The target is a six-bladed beta-propeller from Chloroflexota, possibly one domain of a larger protein: MQKRISETSVAVDEIAQGGSRDIWVSVGYGANLVHRYSRDGGYNFTIDGSHGAGHFNCPHGIFIDRRRDLPELYVADRANSRIQVFDLEGRLIWSFGSDF

The starting binder is a 69-residue helical minibinder: PSVMDRAFRRLIQAVIRIRDGDPSALAEVERALEEMAREYRAQGLEKEVANLRAFVSRARRLREEAERR

Structure prediction before any mutation:
Amino acid sequence: MQKRISETSVAVDEIAQGGSRDIWVSVGYGANLVHRYSRDGGYNFTIDGSHGAGHFNCPHGIFIDRRRDLPELYVADRANSRIQVFDLEGRLIWSFGSDF
Amino acid sequence: PSVMDRAFRRLIQAVIRIRDGDPSALAEVERALEEMAREYRAQGLEKEVANLRAFVSRARRLREEAERR
Repeated sequence: MQKRISETSVAVDEIAQGGSRDIWVSVGYGANLVHRYSRDGGYNFTIDGSHGAGHFNCPHGIFIDRRRDLPELYVADRANSRIQVFDLEGRLIWSFGSDF
Repeated sequence: PSVMDRAFRRLIQAVIRIRDGDPSALAEVERALEEMAREYRAQGLEKEVANLRAFVSRARRLREEAERR
């Protein structure tokens, strides 16, 4: 059994919520990246947090919130004790817990 | 969805409420992180527990500061 030390987490930008079906994948433990793919598997881009509140450290859970006009990507930047929030182009909107 | 997945969703919903101007949701952030830490500890994943304990401590400090105002 993989004891929740999986290096990846996946979020799909669901059509039911107005999404594109693009697929967002976080990769922890070593790589520390979040990738965006189109629904057909084509690679779009990667963010590493450096243009946000700082480089990711063991990012894990990711979540897309489309209840606002501007959709938002939430990344659990676990080893940095924060959540970083981006637009779907990878630009930082806000962070929670990151005061250092 | 797993217990961990549900706890993570609770965490994010609380953070969204804080962003929407409801700082009382800080208590739920703290609670959700503690639940996640308990789940990792039950699975023997002590590194993950340590990471979440640091996050819990940070969330607790924020809640206490908000309550002093």

The site consists of strands and loops exposing several aromatic side chains, including the target's Phe63, Tyr74, Trp94 and Phe96. The binder covers it mainly with helices 1 and 3, while its Arg19 and Asp20 form salt bridges to the target's Glu72 and Arg68, respectively. All structures and effects described here come from computation, not experiment. Each mutant is compared with the baseline, the best design up to that point.

The first change modeled is Gln43Tyr, and it appears to impair binding. The binder's Gln43, in helix 2, only grazes the target's Lys3 and Arg4. The mutant cannot be placed reliably, and so marginal an original contact does not explain why.

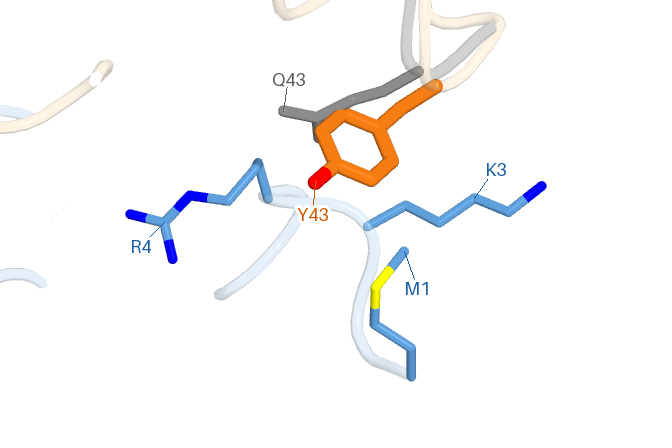
Gln43Tyr laid onto the earlier pose near the target's Lys3 and Arg4, with the old side chain gray, the new one orange and target residues blue. Each close-up shows one of several predicted models, with close polar atoms joined by dashes; some don't hold up in repeat predictions, and the text doesn't count them.

Introducing Ile12Val and Phe55Leu lowers the predicted affinity. In the baseline, Ile12 of helix 1 rests against the target's Phe63, Tyr74 and Ile83, and Phe55 of helix 3 against Ser81, Arg82, Ile83 and Phe96. The mutant's pose is uncertain, and either smaller side chain might fit its surface less well.

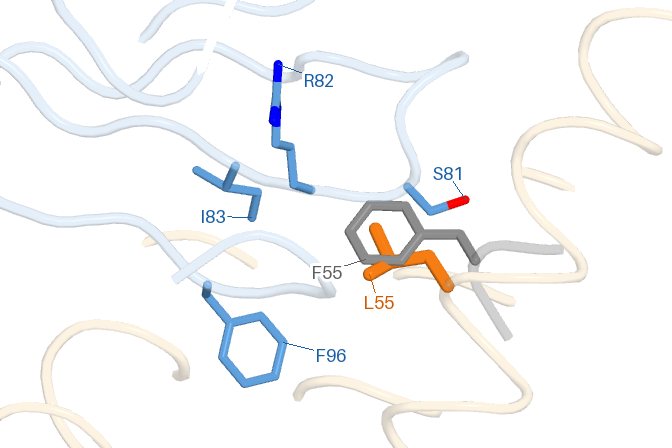
Phe55Leu beside the target's Ser81, Arg82, Ile83 and Phe96.

Against the baseline, the Gln43Glu and Arg58Leu mutant loses on predicted affinity. No dependable pose emerges. Arg58, in helix 3, donates a hydrogen bond to the backbone of the target's Gly97, which a leucine side chain cannot do, although the new charge at binder position 43 may also contribute.

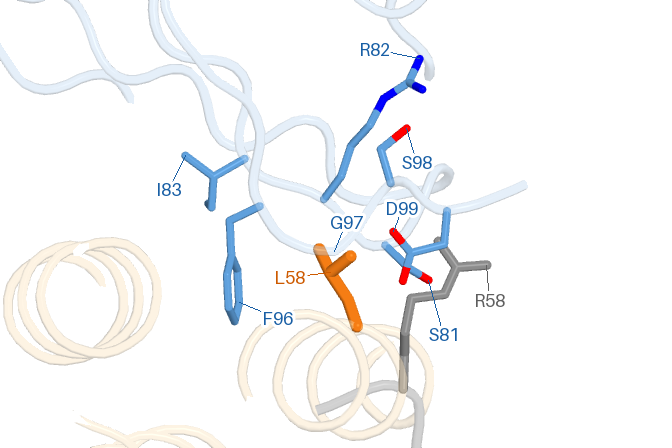
Arg58Leu laid onto the earlier pose near the target's Ser81, Phe96 and Gly97.

The mutant combining Ile18Leu and Leu62Gln is classed as affinity-reducing in the model. Both original residues touch the target's Phe96, from helices 1 and 3. The new arrangement is unresolved, but a polar amide is plausibly a poorer partner than leucine for that ring.

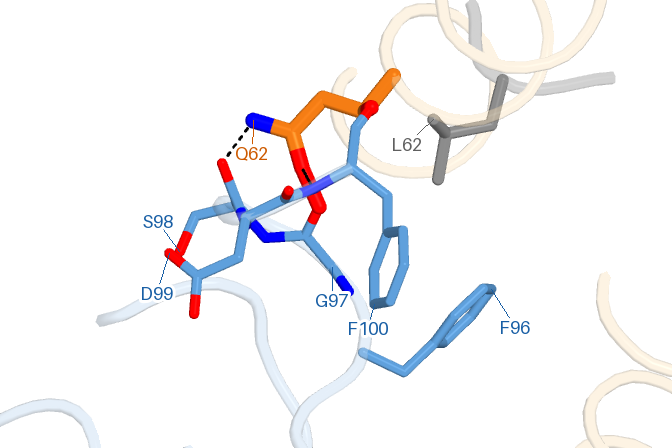
Leu62Gln near the target's Phe96 and Gly97.

For predicted binding, Phe8Trp with Arg58His is beneficial. The pose shifts: where Phe8 met the target's Gly61, Ile62 and Ala76, the larger indole meets Ala76 and Arg78. His58 keeps the hydrogen bond to Gly97 and lies against Phe96, which the binder's Ile18 and Leu26 now leave. The credit cannot be divided, and both changes enter the baseline.

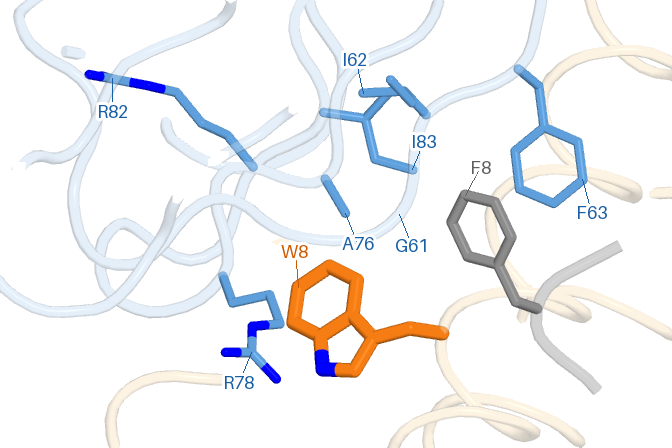
Phe8Trp among the target's Gly61, Ile62, Ala76 and Arg78.

With Met36Val, the binder is expected to bind far more loosely than the baseline. Neither side chain at this helix 2 position makes lasting contact with the target, so the interface offers no explanation. Valine, short and beta-branched, may support the binder's own fold less well.

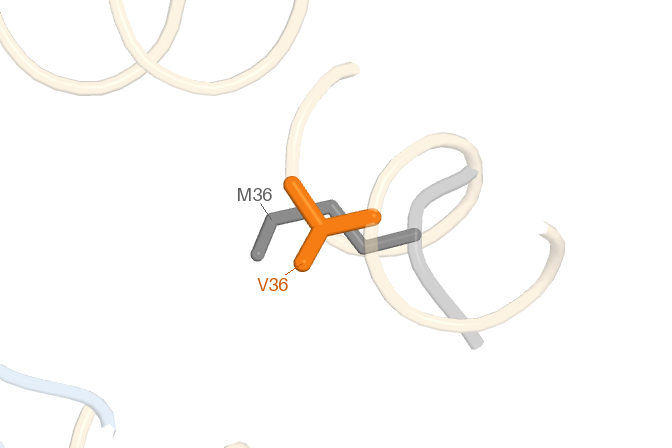
Met36Val, with no target residue close enough to draw.

Modeled together, Arg9Met and Arg61Phe appear to enhance binding. Arg9 only brushed the target's Phe63, whereas Met9 settles against Gly61 and Phe63. In helix 3, Phe61 replaces an unengaged arginine and reaches the target's Phe100, as the binder's Ser57 and His58 now also do. Nonpolar side chains probably suit these aromatic surfaces better, and the pair is carried forward.

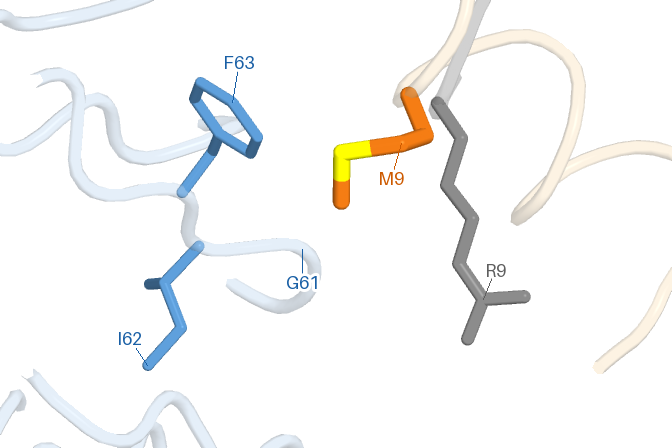
Arg9Met beside the target's Gly61 and Phe63.

Introducing Val15Tyr and Ala54Arg sharply lowers the predicted affinity. The binder's Val15 sits against the target's Trp94 and Phe96, while Ala54 skims the loop bearing Gly97, Ser98 and Phe100. Both replacements are much bulkier, so crowding is plausible, though the mutant yields no trustworthy pose to confirm it.

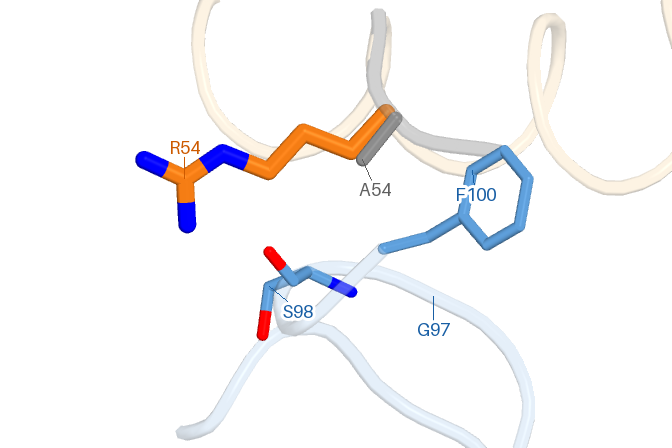
Ala54Arg laid onto the earlier pose near the target's Gly97, Ser98 and Phe100.

The Trp8Asp mutant loses heavily to the baseline on predicted affinity. Trp8 by now spans the target's Ala76, Arg78, Ser81 and Ile83. Aspartate gains a salt bridge to Arg78 and a hydrogen bond to the Gly61 backbone, but gives up Ser81 and Ile83. These polar bonds apparently cannot repay the loss of a broad ring and the cost of stripping water from a carboxylate.

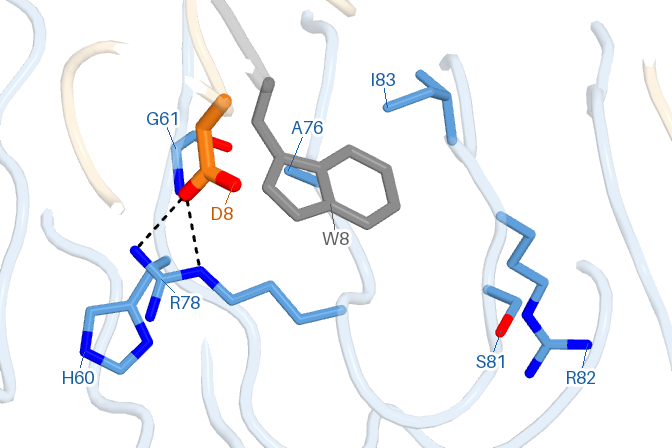
Trp8Asp among the target's Gly61, Ala76, Arg78 and Ile83.

The pairing of Trp8Phe and His58Leu is classed as strongly affinity-reducing in the model. Its placement is uncertain. Phenylalanine offers less surface than tryptophan, and leucine again lacks a donor for the target's Gly97 backbone. Both mutants with Leu58 fare poorly, although each carries a second change.

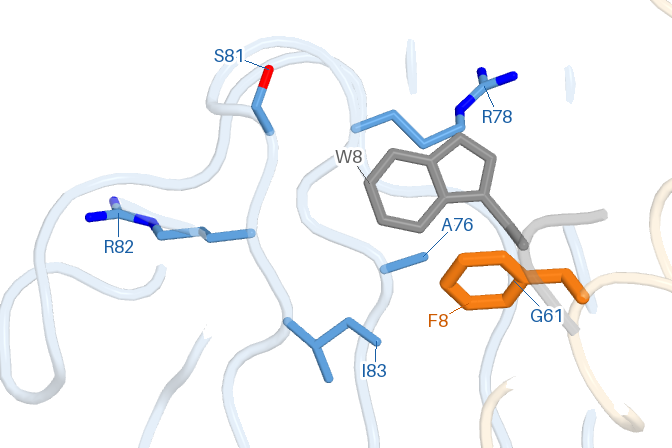
Trp8Phe near the target's Ala76, Arg78, Ser81 and Ile83.

For predicted binding, Phe55Met is beneficial. Methionine retains the target's Ser81, Arg82 and Phe96 and releases Gly97, while the binder's Trp8 gains Arg82 and Leu11 gains Phe96. A flexible, unbranched chain may let its neighbors settle in a way that a ring, or the branched leucine tried earlier, does not. Met55 joins the baseline.

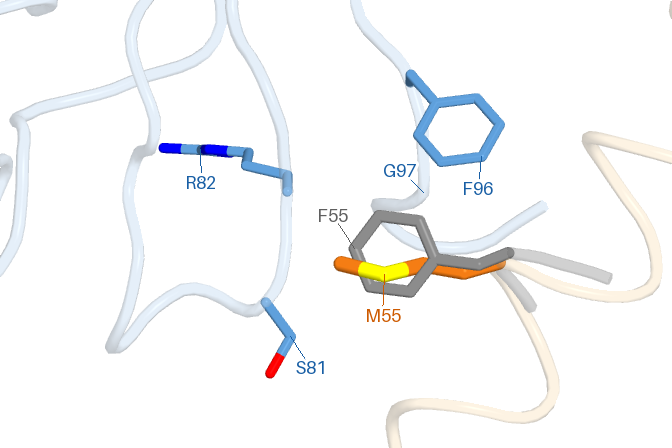
Phe55Met beside the target's Ser81, Arg82, Phe96 and Gly97.

With Pro1Met and Tyr40Phe, the binder is expected to bind more loosely than the baseline. Position 1 stays clear of the target either way. Removing the Tyr40 hydroxyl in helix 2 ends a faint contact with the target's Arg78, and the binder's Leu11 leaves Phe96. These small differences do not identify a cause.

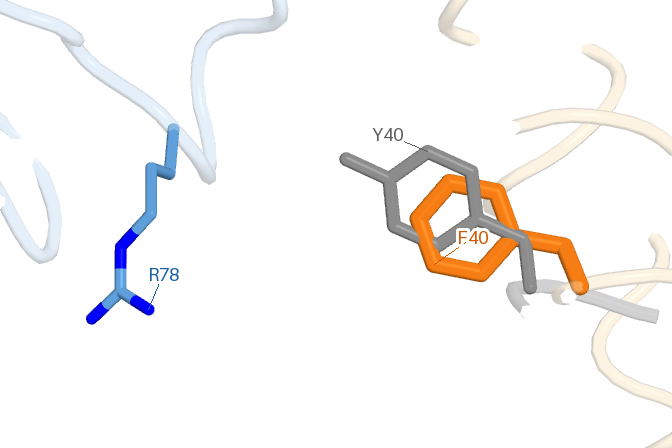
Tyr40Phe near the target's Arg78.

Modeled together, Ile18Leu and Ala54Gly appear to leave binding about the same. Position 18 is now off the interface with either residue, and Gly54, like alanine, only skims the target's Gly97 and Phe100. The baseline stands. Tolerance of Leu18 here casts suspicion on Leu62Gln in the earlier pair, though the pose has since moved.

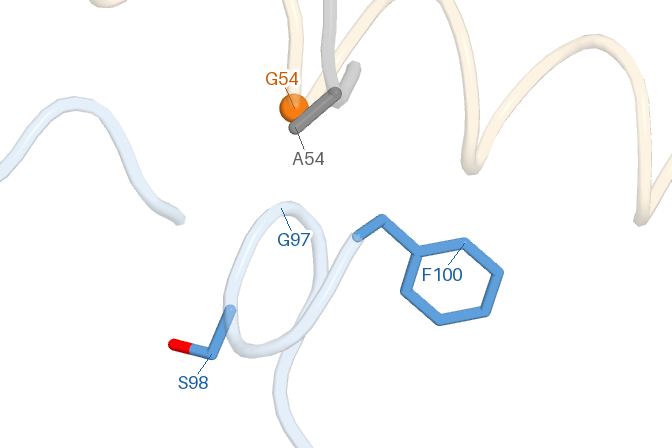
Ala54Gly, from the double mutant, near the target's Gly97, Ser98 and Phe100.

Introducing Ala54Gly alone keeps the predicted affinity roughly level. Glycine retains only a light touch on the target's Phe100, suggesting that the alanine methyl group contributes little. Ala54 stays in the baseline.

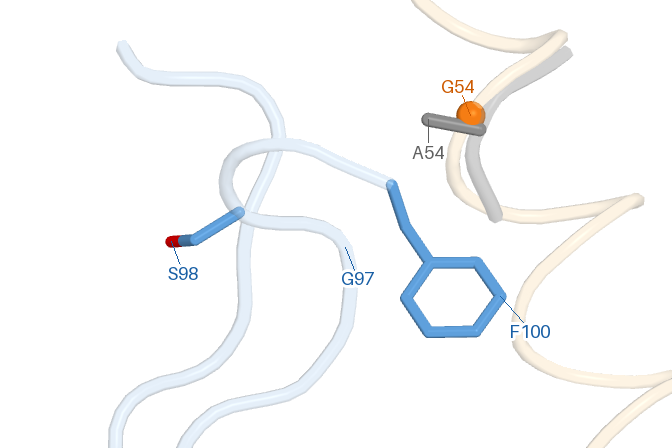
Ala54Gly alone, near the target's Gly97, Ser98 and Phe100.

Against the baseline, the Asp5Gln mutant loses on predicted affinity. Asp5, early in helix 1, forms a hydrogen bond with the target's His60 and a salt bridge with Arg78. Neutral glutamine still touches His60 but makes neither bond, and the binder's Trp8 and Met9 shed some contacts. The carboxylate seems to anchor this end of the helix.

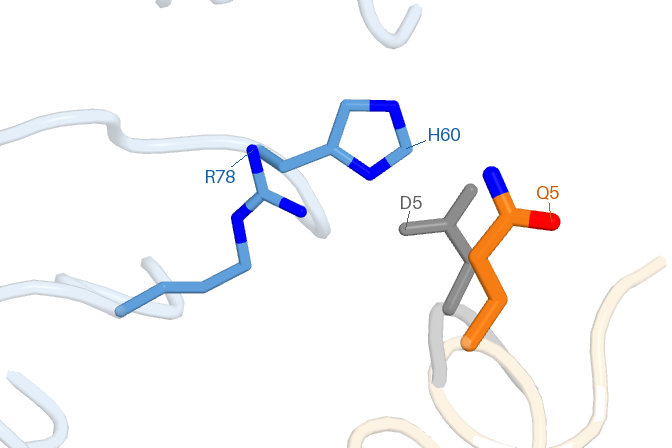
Asp5Gln beside the target's His60 and Arg78.

Met36Val, tried on the current baseline, is classed as affinity-reducing in the model. The position again lies away from the target, yet contacts rearrange: the binder's Trp8 loses Ile83, Met9 loses Gly61 and Leu11 loses Phe96, while hydrogen bonds form elsewhere. An indirect effect through the packing of the helices would fit both results.

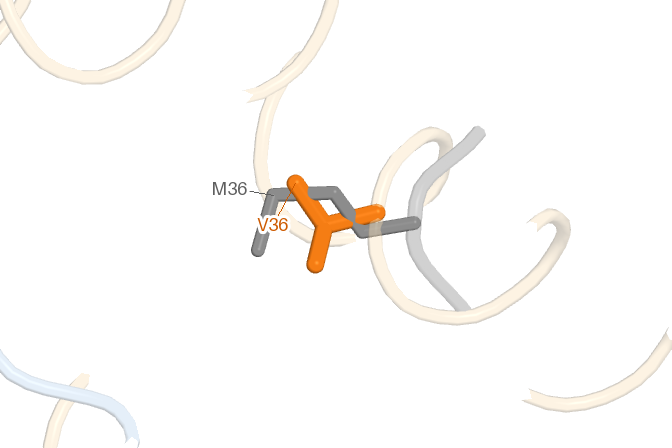
Met36Val in the later design, with no target residue close enough to draw.

For predicted binding, Tyr40Phe with Ser57Met is very harmful. Ser57 in helix 3 touches the target's Phe100, but the longer methionine finds no stable partner. Phe40 again loses the weak contact with Arg78, and the binder's Asn51 parts from the target's Ser81. Neither change is tested alone, so the blame cannot be assigned.

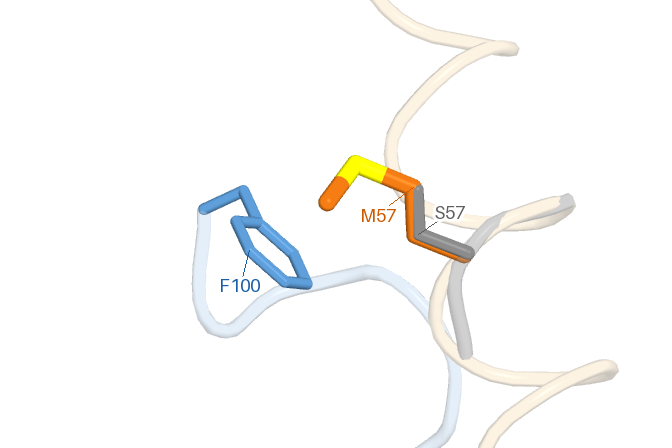
Ser57Met near the target's Phe100.

The best design overall carries Phe8Trp, Arg9Met, Phe55Met, Arg58His and Arg61Phe. Its interface is modeled with confidence, and it is predicted to bind far better than the starting binder: PSVMDRAWMRLIQAVIRIRDGDPSALAEVERALEEMAREYRAQGLEKEVANLRAMVSHARFLREEAERR

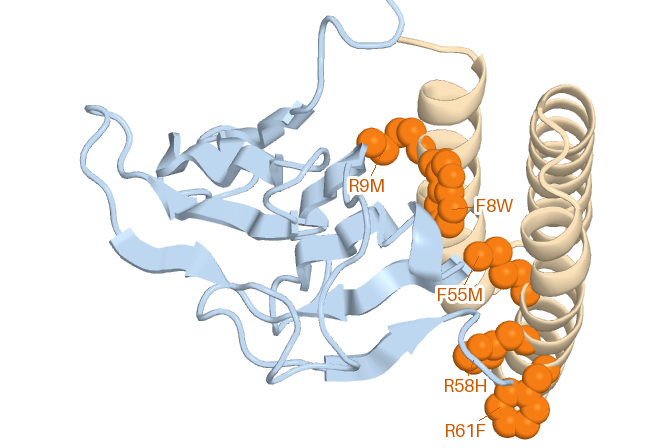
The final complex, with the target pale blue, the binder pale orange and side chains that differ from the start as orange spheres.

The predictions favor a largely nonpolar face with polar anchors at its edges. On helix 1, they favor a broad aromatic ring at position 8 against the target's Ala76, Arg78 and Ile83, and aliphatic side chains at 9, 11, 12, 15 and 16 across Phe63, Tyr74, Ile83, Trp94 and Phe96. An acid at binder position 5 suits the target's His60 and Arg78. At the other end, the binder's Arg19 and Asp20 keep their salt bridges, although neither is varied.

On helix 3, the favored arrangement surrounds the target's Phe96 and Phe100 with Met55, His58, Phe61 and Leu62, with position 58 also donating a hydrogen bond to the Gly97 backbone. Single changes argue against aspartate at binder position 8, glutamine at 5 and valine at 36. Paired changes argue, less firmly, against added bulk at 15, 54 or 57, leucine at 58, a polar residue at 62 and removal of the Tyr40 hydroxyl.